Fitting a nanobody to the helices of a DUF86 protein

A surface that mixes oily and charged side chains sets a binder two jobs at once. It has to cover the hydrocarbon closely enough to displace water, while leaving each nearby charge either wet or paired with a partner. The target here, a bacterial DUF86 domain-containing protein, posed that problem on a largely helical site, where leucines and isoleucines lay among aspartates, histidines and an arginine.

The target sequence was: MTGALADLPLKNKRQFLKNRHNIAAAESYLRRSLEALFDIGRHILAKSFGFPATEYKEIARGLQDKKILNEEEAELMRKMAGYRNRMVHFYHEITPEELHEICLNHLDEINLLLDRMLHSIGKKE

The starting binder was a nanobody of 119 residues: DVQLVESGGGLVQAGGSLRLSCAASGFTVRTAYLYWGRQAPGKGREWVSGITPEDLLIAYASSVKGRFTISRDNAKNTLYLQMNNLKPEDTALYYCARLVLRGDGRIYWGQGTQVTVSS

In silico complex, binder last:
């Protein structure tokens, strides 16, 4: 379970949705977590490869092109970029039910992407 | 002056536990990207566990997941690695590190603390 999101009652959908504080916390923690994920990816591309990405989907493509992520992992990262863009630019399009589903079912994918990127950083420069 | 000082290493039998500490100075651990790495004799460095600002994301290498726990004490400005169910394969020099995402993107490494797991 990813960090701060682990404190939410994700396994009980009705309990999660009943309390607006859960919904607000999930939105904030998920958005900030995705921002941190992409900050790490942008850093790898700029520092190690001289590739300054401006958009989150460019970061995912760049990490694939530099073989940090395989094709499936890059697709997952593009999906995460989509979630973050919707939360920032299209807030009304993400329902509490969709937030719950993302937090319940897709946090392992965030952890996988972190693993791949940290593996890259951990190697000798 | 960024400084990272590891402690808590030692000799332990397989199945045992150790808690490593990394005392930080020159920056605030609460808002830092921090991780533990290790280097076994004759091997390259590998990442072990990482933590992002305010504990938003925490990750573990597959070889240590479920056995190791990263944490930080913001009041003591210290990063920890709790290592349980240790295996001979965990024998290594363990480093804490700070990843600086802005500016030059430097990684600041501590000197390391030796962990030796006997069978």
């Amino acid at each position: 379970m990813t960090g701060a999101l682990a404190d939410l009652p994700l396994k009980n959908k009705r309990q999660f949705l009943k309390n607006r504080h859960n919904i607000a916390a999930a939105e904030s923690y998920l958005r900030r977590s995705l921002e941190a994920l992409f900050d790490i990816g942008r850093h790898i591309l700029a520092k190690s490869f001289g590739f300054p990405a401006t958009e989150y989907k460019e970061i995912a493509r760049g990490l694939q092109d530099k073989k940090i992520l395989n094709e499936e992992e890059a697709e997952l990262m593009r999906k995460m970029a989509g979630y973050r863009n919707r939360m920032v630019h299209f807030y009304h399009e993400i329902t509490p039910e969709e937030l719950h589903e993302i937090c319940l079912n897709h946090l392992d994918e965030i952890n996988l992407l972190l693993d791949r990127m940290l593996h890259s950083i951990g190697k000798k420069e | 002056d960024v400084q990272l000082v590891e402690s808590g290493g030692g000799l332990v039998q397989a199945g045992g536990s150790l808690r490593l500490s990394c005392a930080a100075s020159g920056f605030t651990v609460r808002t830092a990207y921090l991780y533990w790495g290790r280097q076994a004799p004759g091997k390259g460095r590998e990442w072990v566990s990482g933590i992002t600002p305010e504990d938003l994301l925490i990750a573990y290498a597959s070889s240590v997941k479920g056995r190791f726990t990263i944490s930080r004490d913001n009041a003591k400005n210290t990063l920890y690695l709790q290592m349980n169910n240790l295996k001979p394969e965990d024998t290594a020099l363990y480093y804490c590190a700070r990843l600086v995402l802005r500016g030059d993107g430097r990684i600041y490494w501590g000197q390391g603390t030796q962990v030796t797991v006997s069978s």

All structures and binding outcomes below were predicted by computer, and none was measured. Residues are numbered sequentially along each chain, without an antibody numbering scheme. A script chose the mutations, and each mutant was made from and compared with the best design so far, called the parent.

In the starting model, all three of the nanobody's binding loops reached the target. Y33 in CDR1 lay against the target's A36 and I40, L57 in CDR2 against its S33, I110 and L114, and L101 in CDR3 against its D39, I40 and H43. The framework took part too, with W47 covering the target's D115, L118 and H119.

In simulations of the complex, the first mutant, L99M, bound about as favorably as the parent. The CDR3 leucine had rested on the target's H43, and methionine kept that contact while also reaching I121. Meanwhile, the binder's Y35 lost its own contact with I121, so the change may have amounted to an even trade. The parent stayed as it was.

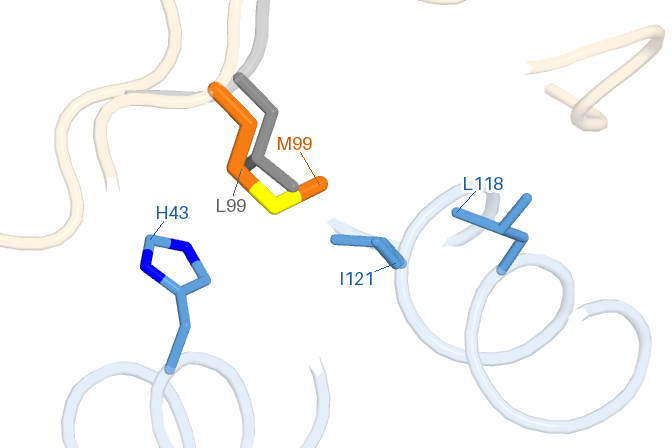
L99M is shown with the old side chain in gray, the new one in orange, and the target's H43, L118 and I121 in blue. Throughout, dashed lines are the polar contacts of just the one model drawn; only those that persist from model to model count as bonds in the text.

Y33L + T52R yielded a binder predicted to grip the target far less firmly than the parent. Y33 had covered the target's A36 and I40, while T52 in CDR2 only grazed I40. The mutant could not be placed reliably on the target. A long, charged arginine may have been hard to accommodate beside that oily surface, but its effect could not be separated from the loss of the aromatic ring.

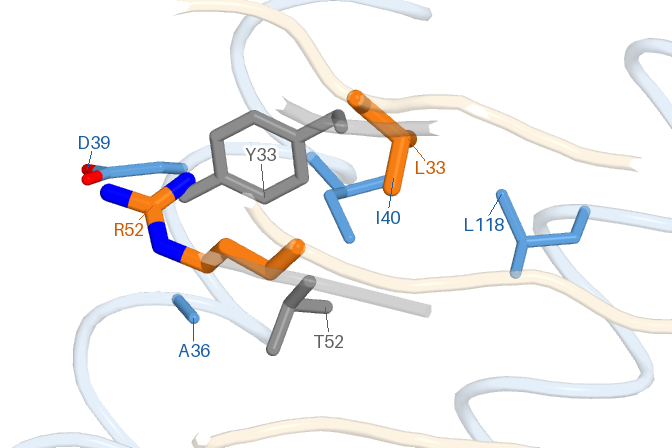
Y33L + T52R is shown with the target's A36, D39, I40 and L118.

The E54F mutant roughly kept its predicted affinity. The CDR2 glutamate had formed a salt bridge with the target's R32, which phenylalanine merely brushed. That charge pair apparently contributed little net benefit, as often happens when water can satisfy both partners nearly as well. The mutation was not kept.

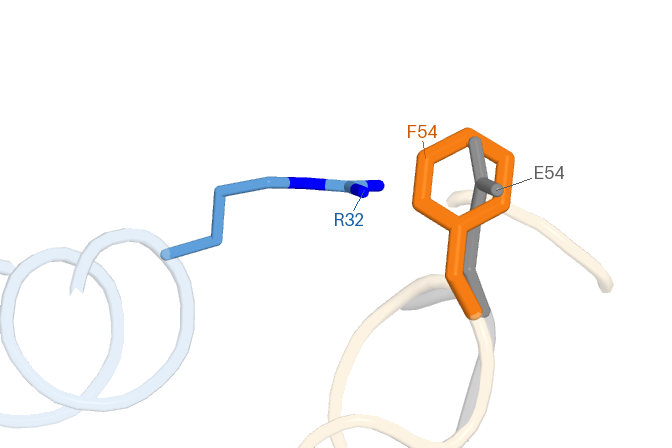
E54F is shown with the target's R32.

Mutant Y33F behaved in the model as an improved binder and became the parent. Without its hydroxyl, the CDR1 ring stayed on the target's I40 and exchanged A36 for L118, plausibly because a pure hydrocarbon ring settled better between two oily side chains. Elsewhere, the binder's R102 gained a salt bridge with the target's D39, although it also approached the like charge of the target's R42. Removing a single oxygen had altered contacts in a different loop.

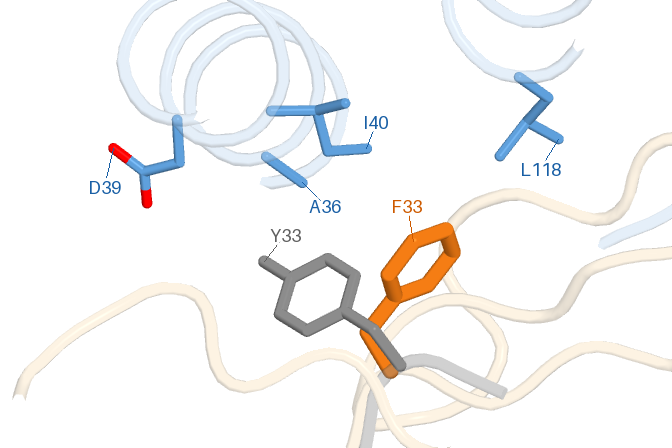
Y33F is shown with the target's A36, D39, I40 and L118.

Were this parent to take on L101R, the model indicated, the result would be weaker binding. The CDR3 leucine had lain across the target's D39, I40 and H43, whereas arginine barely reached D39. The binder's L99 picked up a contact with I40, but its R102 lost the salt bridge and moved away from the target's R42. Placing a positive charge near an aspartate seemed a poor substitute for the leucine's close fit.

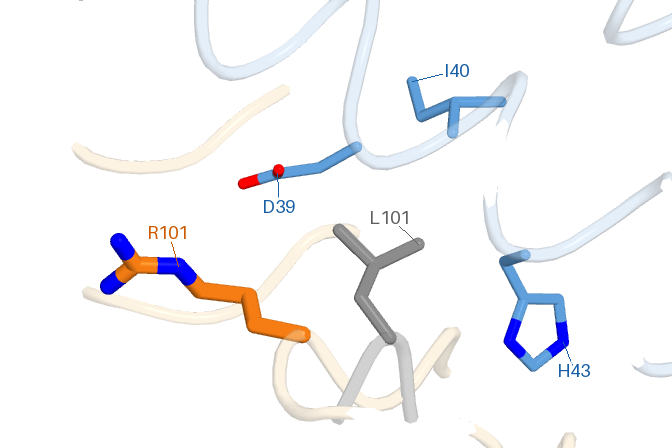
L101R is shown with the target's D39, I40 and H43.

In the simulated complex, D104W bound far less favorably than the parent. The CDR3 aspartate had made only glancing contact with the target's K47, and the tryptophan mutant had no dependable binding position. So small a contact did not explain so large a loss, though a bulky ring might have disturbed the loop's shape.

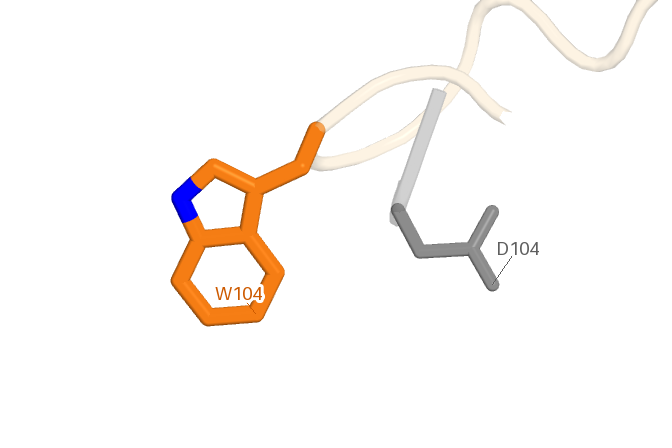
D104W is shown with no target residue close enough to be drawn.

L57V + I58Q gave a binder expected to hold the target much less firmly. In the parent's CDR2, L57 nestled against the target's S33, I110 and L114, and I58 lay along its T2 and G3. The model found no convincing arrangement for the mutant. Valine has a shorter reach than leucine and glutamine is more polar than isoleucine, so either change could have loosened this stretch.

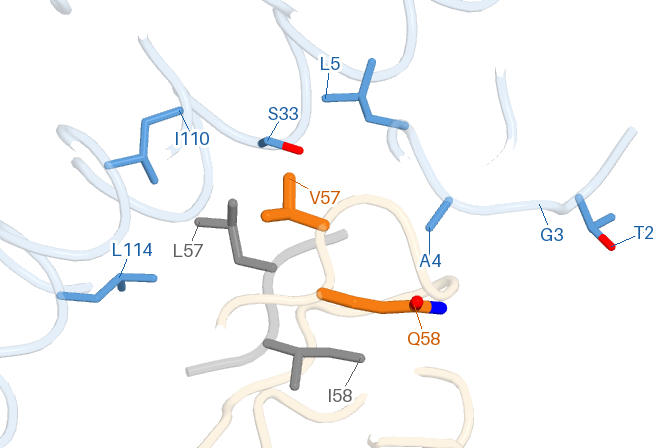
L57V + I58Q is shown with target residues including T2, G3, S33, I110 and L114.

The F33L + D104E mutant lost predicted affinity. Leucine at binder position 33 kept the target's I40 but no longer reached L118, while E104 made a backbone hydrogen bond with the target's K47. The binder's R102 again left the target's D39 and R42. Reduced coverage of the oily patch was a reasonable explanation, although the paired mutations left the cause open.

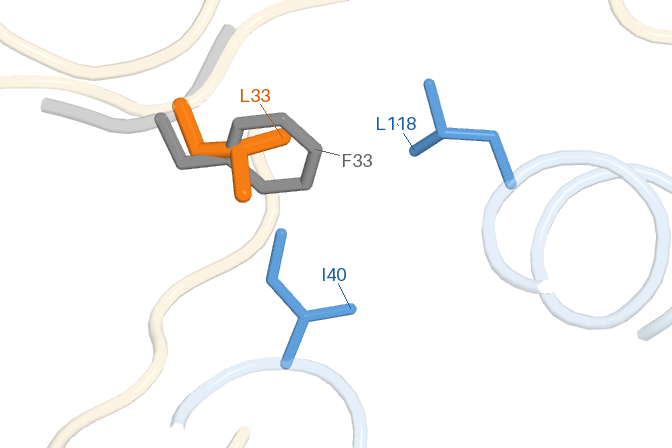
F33L is shown with the target's I40 and L118.

Mutant L57F behaved as a severely compromised binder in the prediction. The leucine's contacts with the target's S33, I110 and L114 gave way to a complex too uncertain to interpret. Phenylalanine is also hydrophobic, so the likely problem was shape, with a broad, rigid ring fitting poorly where a branched chain had sat.

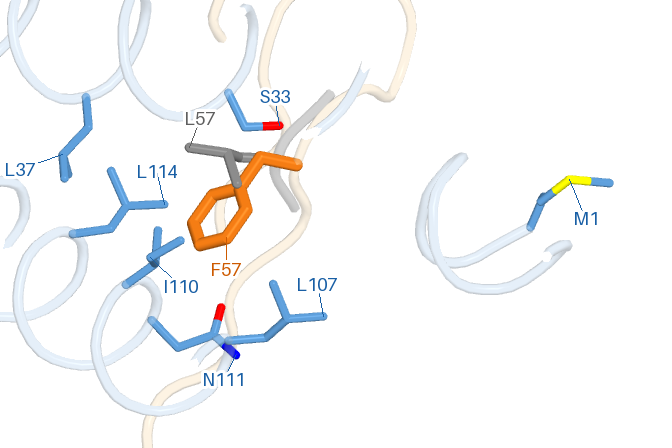
L57F is shown with target residues including S33, L37, I110 and L114.

Giving the parent F33Y + E54G resulted in weaker computed binding. The restored tyrosine returned to the target's A36 and I40 and gave up L118, and the binder's R102 lost its salt bridge. Glycine at position 54 dropped the glutamate's faint contact with the target's R32. The result agreed with the earlier preference for phenylalanine, though a more flexible CDR2 could also have contributed.

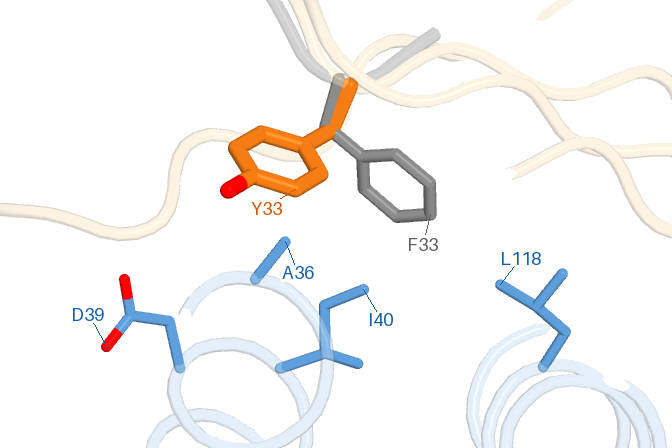
F33Y is shown with the target's A36, D39, I40 and L118.

In simulations, L57K + R102A bound far less favorably than the parent. One mutation put a charge where leucine had met the target's I110 and L114, and the other removed the CDR3 arginine that paired with its D39. No trustworthy placement emerged. Neither mutation was tested alone, but valine, phenylalanine and lysine at position 57 had now each appeared in a mutant with a large predicted loss.

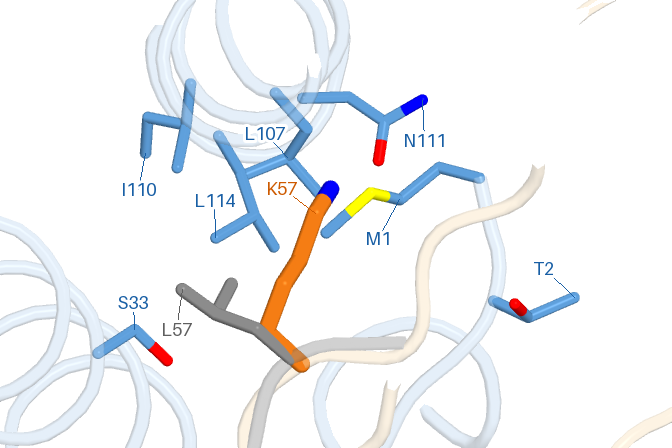
L57K is laid onto the parent's pose, with target residues including S33, L107, I110 and L114.

L34M + T52F yielded a binder predicted to grip the target more firmly, and both mutations joined F33 in the new parent. Where threonine had skimmed the target's I40, F52 pressed against S33, A36 and L114. Position 34 in CDR1 made no steady target contact before or after. The ring was therefore the more obvious contributor, although an indirect effect of methionine could not be excluded.

The surrounding contacts shifted as well. The target's L114 gained the binder's F33 as a partner while losing L57 and A59, and the binder's L101 let go of the target's H43. New hydrogen bonds linked the binder's W47 to the target's D115, and the backbone of the binder's L56 to that of the target's A4.

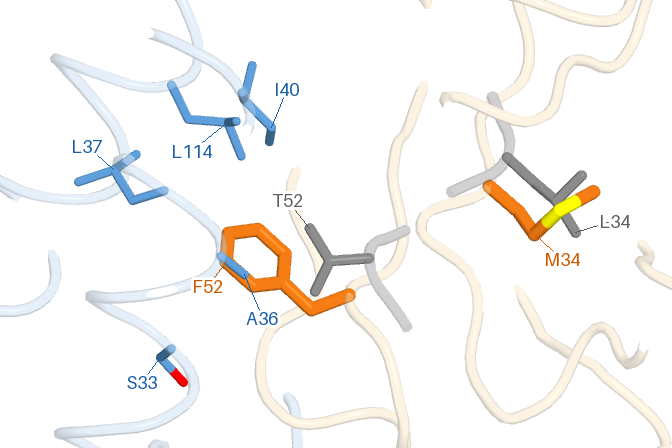
L34M + T52F is shown with the target's S33, A36, L37, I40 and L114.

The T31D mutant gained predicted affinity and became the parent in turn. Neither threonine nor aspartate at this CDR1 position touched the target steadily, so the benefit was presumably indirect. The binder's R45 gained a backbone hydrogen bond with the target's G122, its E54 regained the salt bridge to R32, and its V100 met I40. In exchange, the binder's I58 left the target's G3, and its L99 left I40 and H43. The contacts did not reveal how aspartate brought this about.

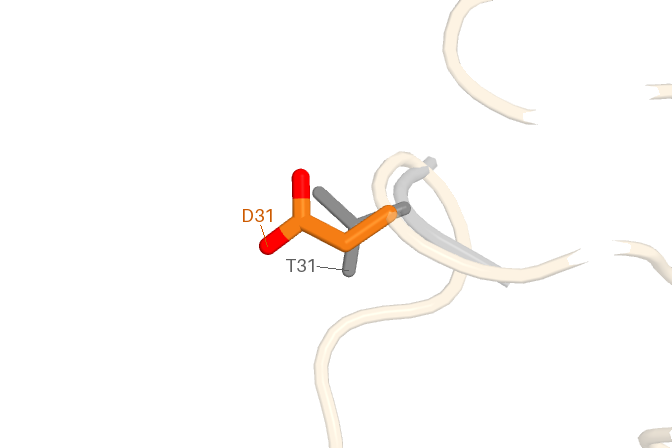
T31D is shown with no target residue near enough to be drawn.

Were the binder to take on F33P, the prediction said, it would suffer a large loss of binding. Phenylalanine had bridged the target's I40, L114 and L118, whereas proline made no lasting contact and the nanobody shifted on the target. The binder's F52 picked up I40, among other new contacts, but its Y35 lost L118 and its R45 lost the target's G122. Proline both removed the aromatic surface and constrained the backbone, and either could have mattered.

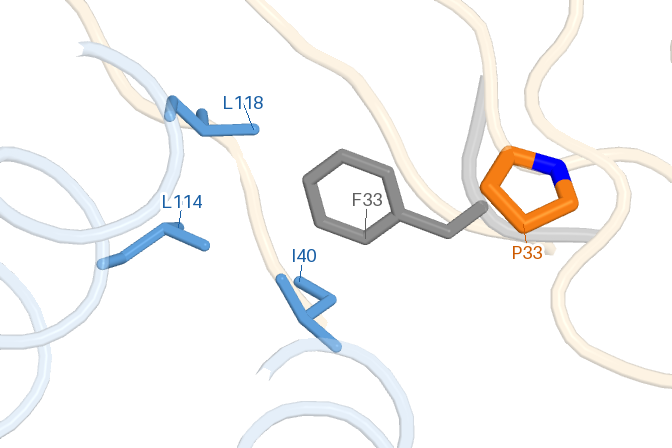
F33P is shown with the target's I40, L114 and L118.

In the modelled complex, I107T bound about as favorably as the parent. The CDR3 isoleucine had leaned on the target's H43, and threonine formed a hydrogen bond with it instead. The binder's L99 and V100 gained contacts with the target's I121 and H43 respectively, while its Y35 lost L118. Histidine offers both a flat face and polar nitrogens, which may be why either partner served. The parent was retained.

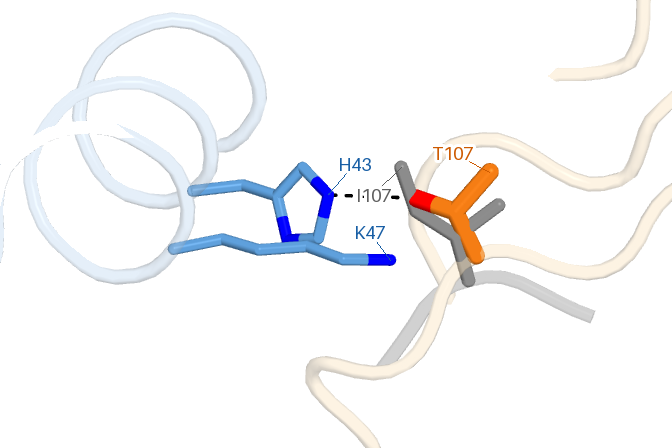
I107T is shown with the target's H43 and K47.

G103Y produced a binder expected to grip about as firmly as the parent, and it was not carried forward. The CDR3 glycine had made a backbone hydrogen bond to the target's D39, while tyrosine found no steady partner. The backbone bond between the binder's R45 and the target's G122 also disappeared. These bonds may have added little, since no new contact accounted for the unchanged outcome.

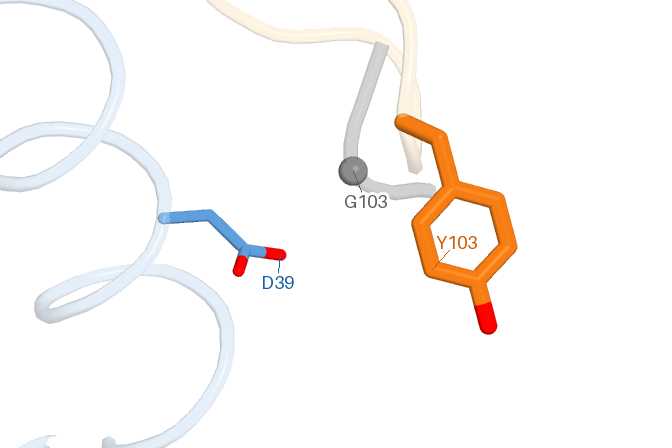
G103Y is shown with the target's D39.

The best design overall was thus T31D + Y33F + L34M + T52F, with a confidently modelled interface and far better predicted binding than the start.

Its sequence was: DVQLVESGGGLVQAGGSLRLSCAASGFTVRDAFMYWGRQAPGKGREWVSGIFPEDLLIAYASSVKGRFTISRDNAKNTLYLQMNNLKPEDTALYYCARLVLRGDGRIYWGQGTQVTVSS

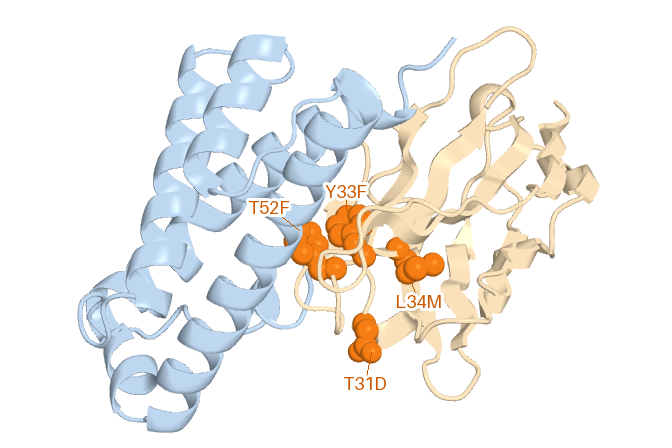
The final complex is shown with the target in pale blue, the binder in pale orange, and the side chains that differ from the start as orange spheres.

For this target, the predictions favored well-fitted hydrocarbon over the patch formed by its A36, I40, L114 and L118. Phenylalanine was the best residue tried at binder position 33, and a second phenylalanine at 52, introduced together with M34, extended the coverage. Leucine was preferred at 57, and over arginine at 101, although L101 was no longer a main contact in the final model. Aspartate at 31 helped without steadily touching the target.

Around that center, the final model had the binder's D55, L56 and I58 making backbone hydrogen bonds with the target's N-terminal segment, and its V100 resting on the target's D39 and I40. Framework W47 covered the target's D115, L118 and H119, and W109 covered its I121, though neither tryptophan was varied. Binder positions 54, 99, 103 and 107 each tolerated a single substitution without gain.

The predictions argued against proline or tyrosine at binder position 33, a ring at 57 and tryptophan at 104. Less certainly, because the evidence came from double mutants, they also disfavored leucine at 33, valine at 57, and a positive charge at 52 or 57. What they rewarded at the center of this site was nonpolar side chains of a matching size and shape.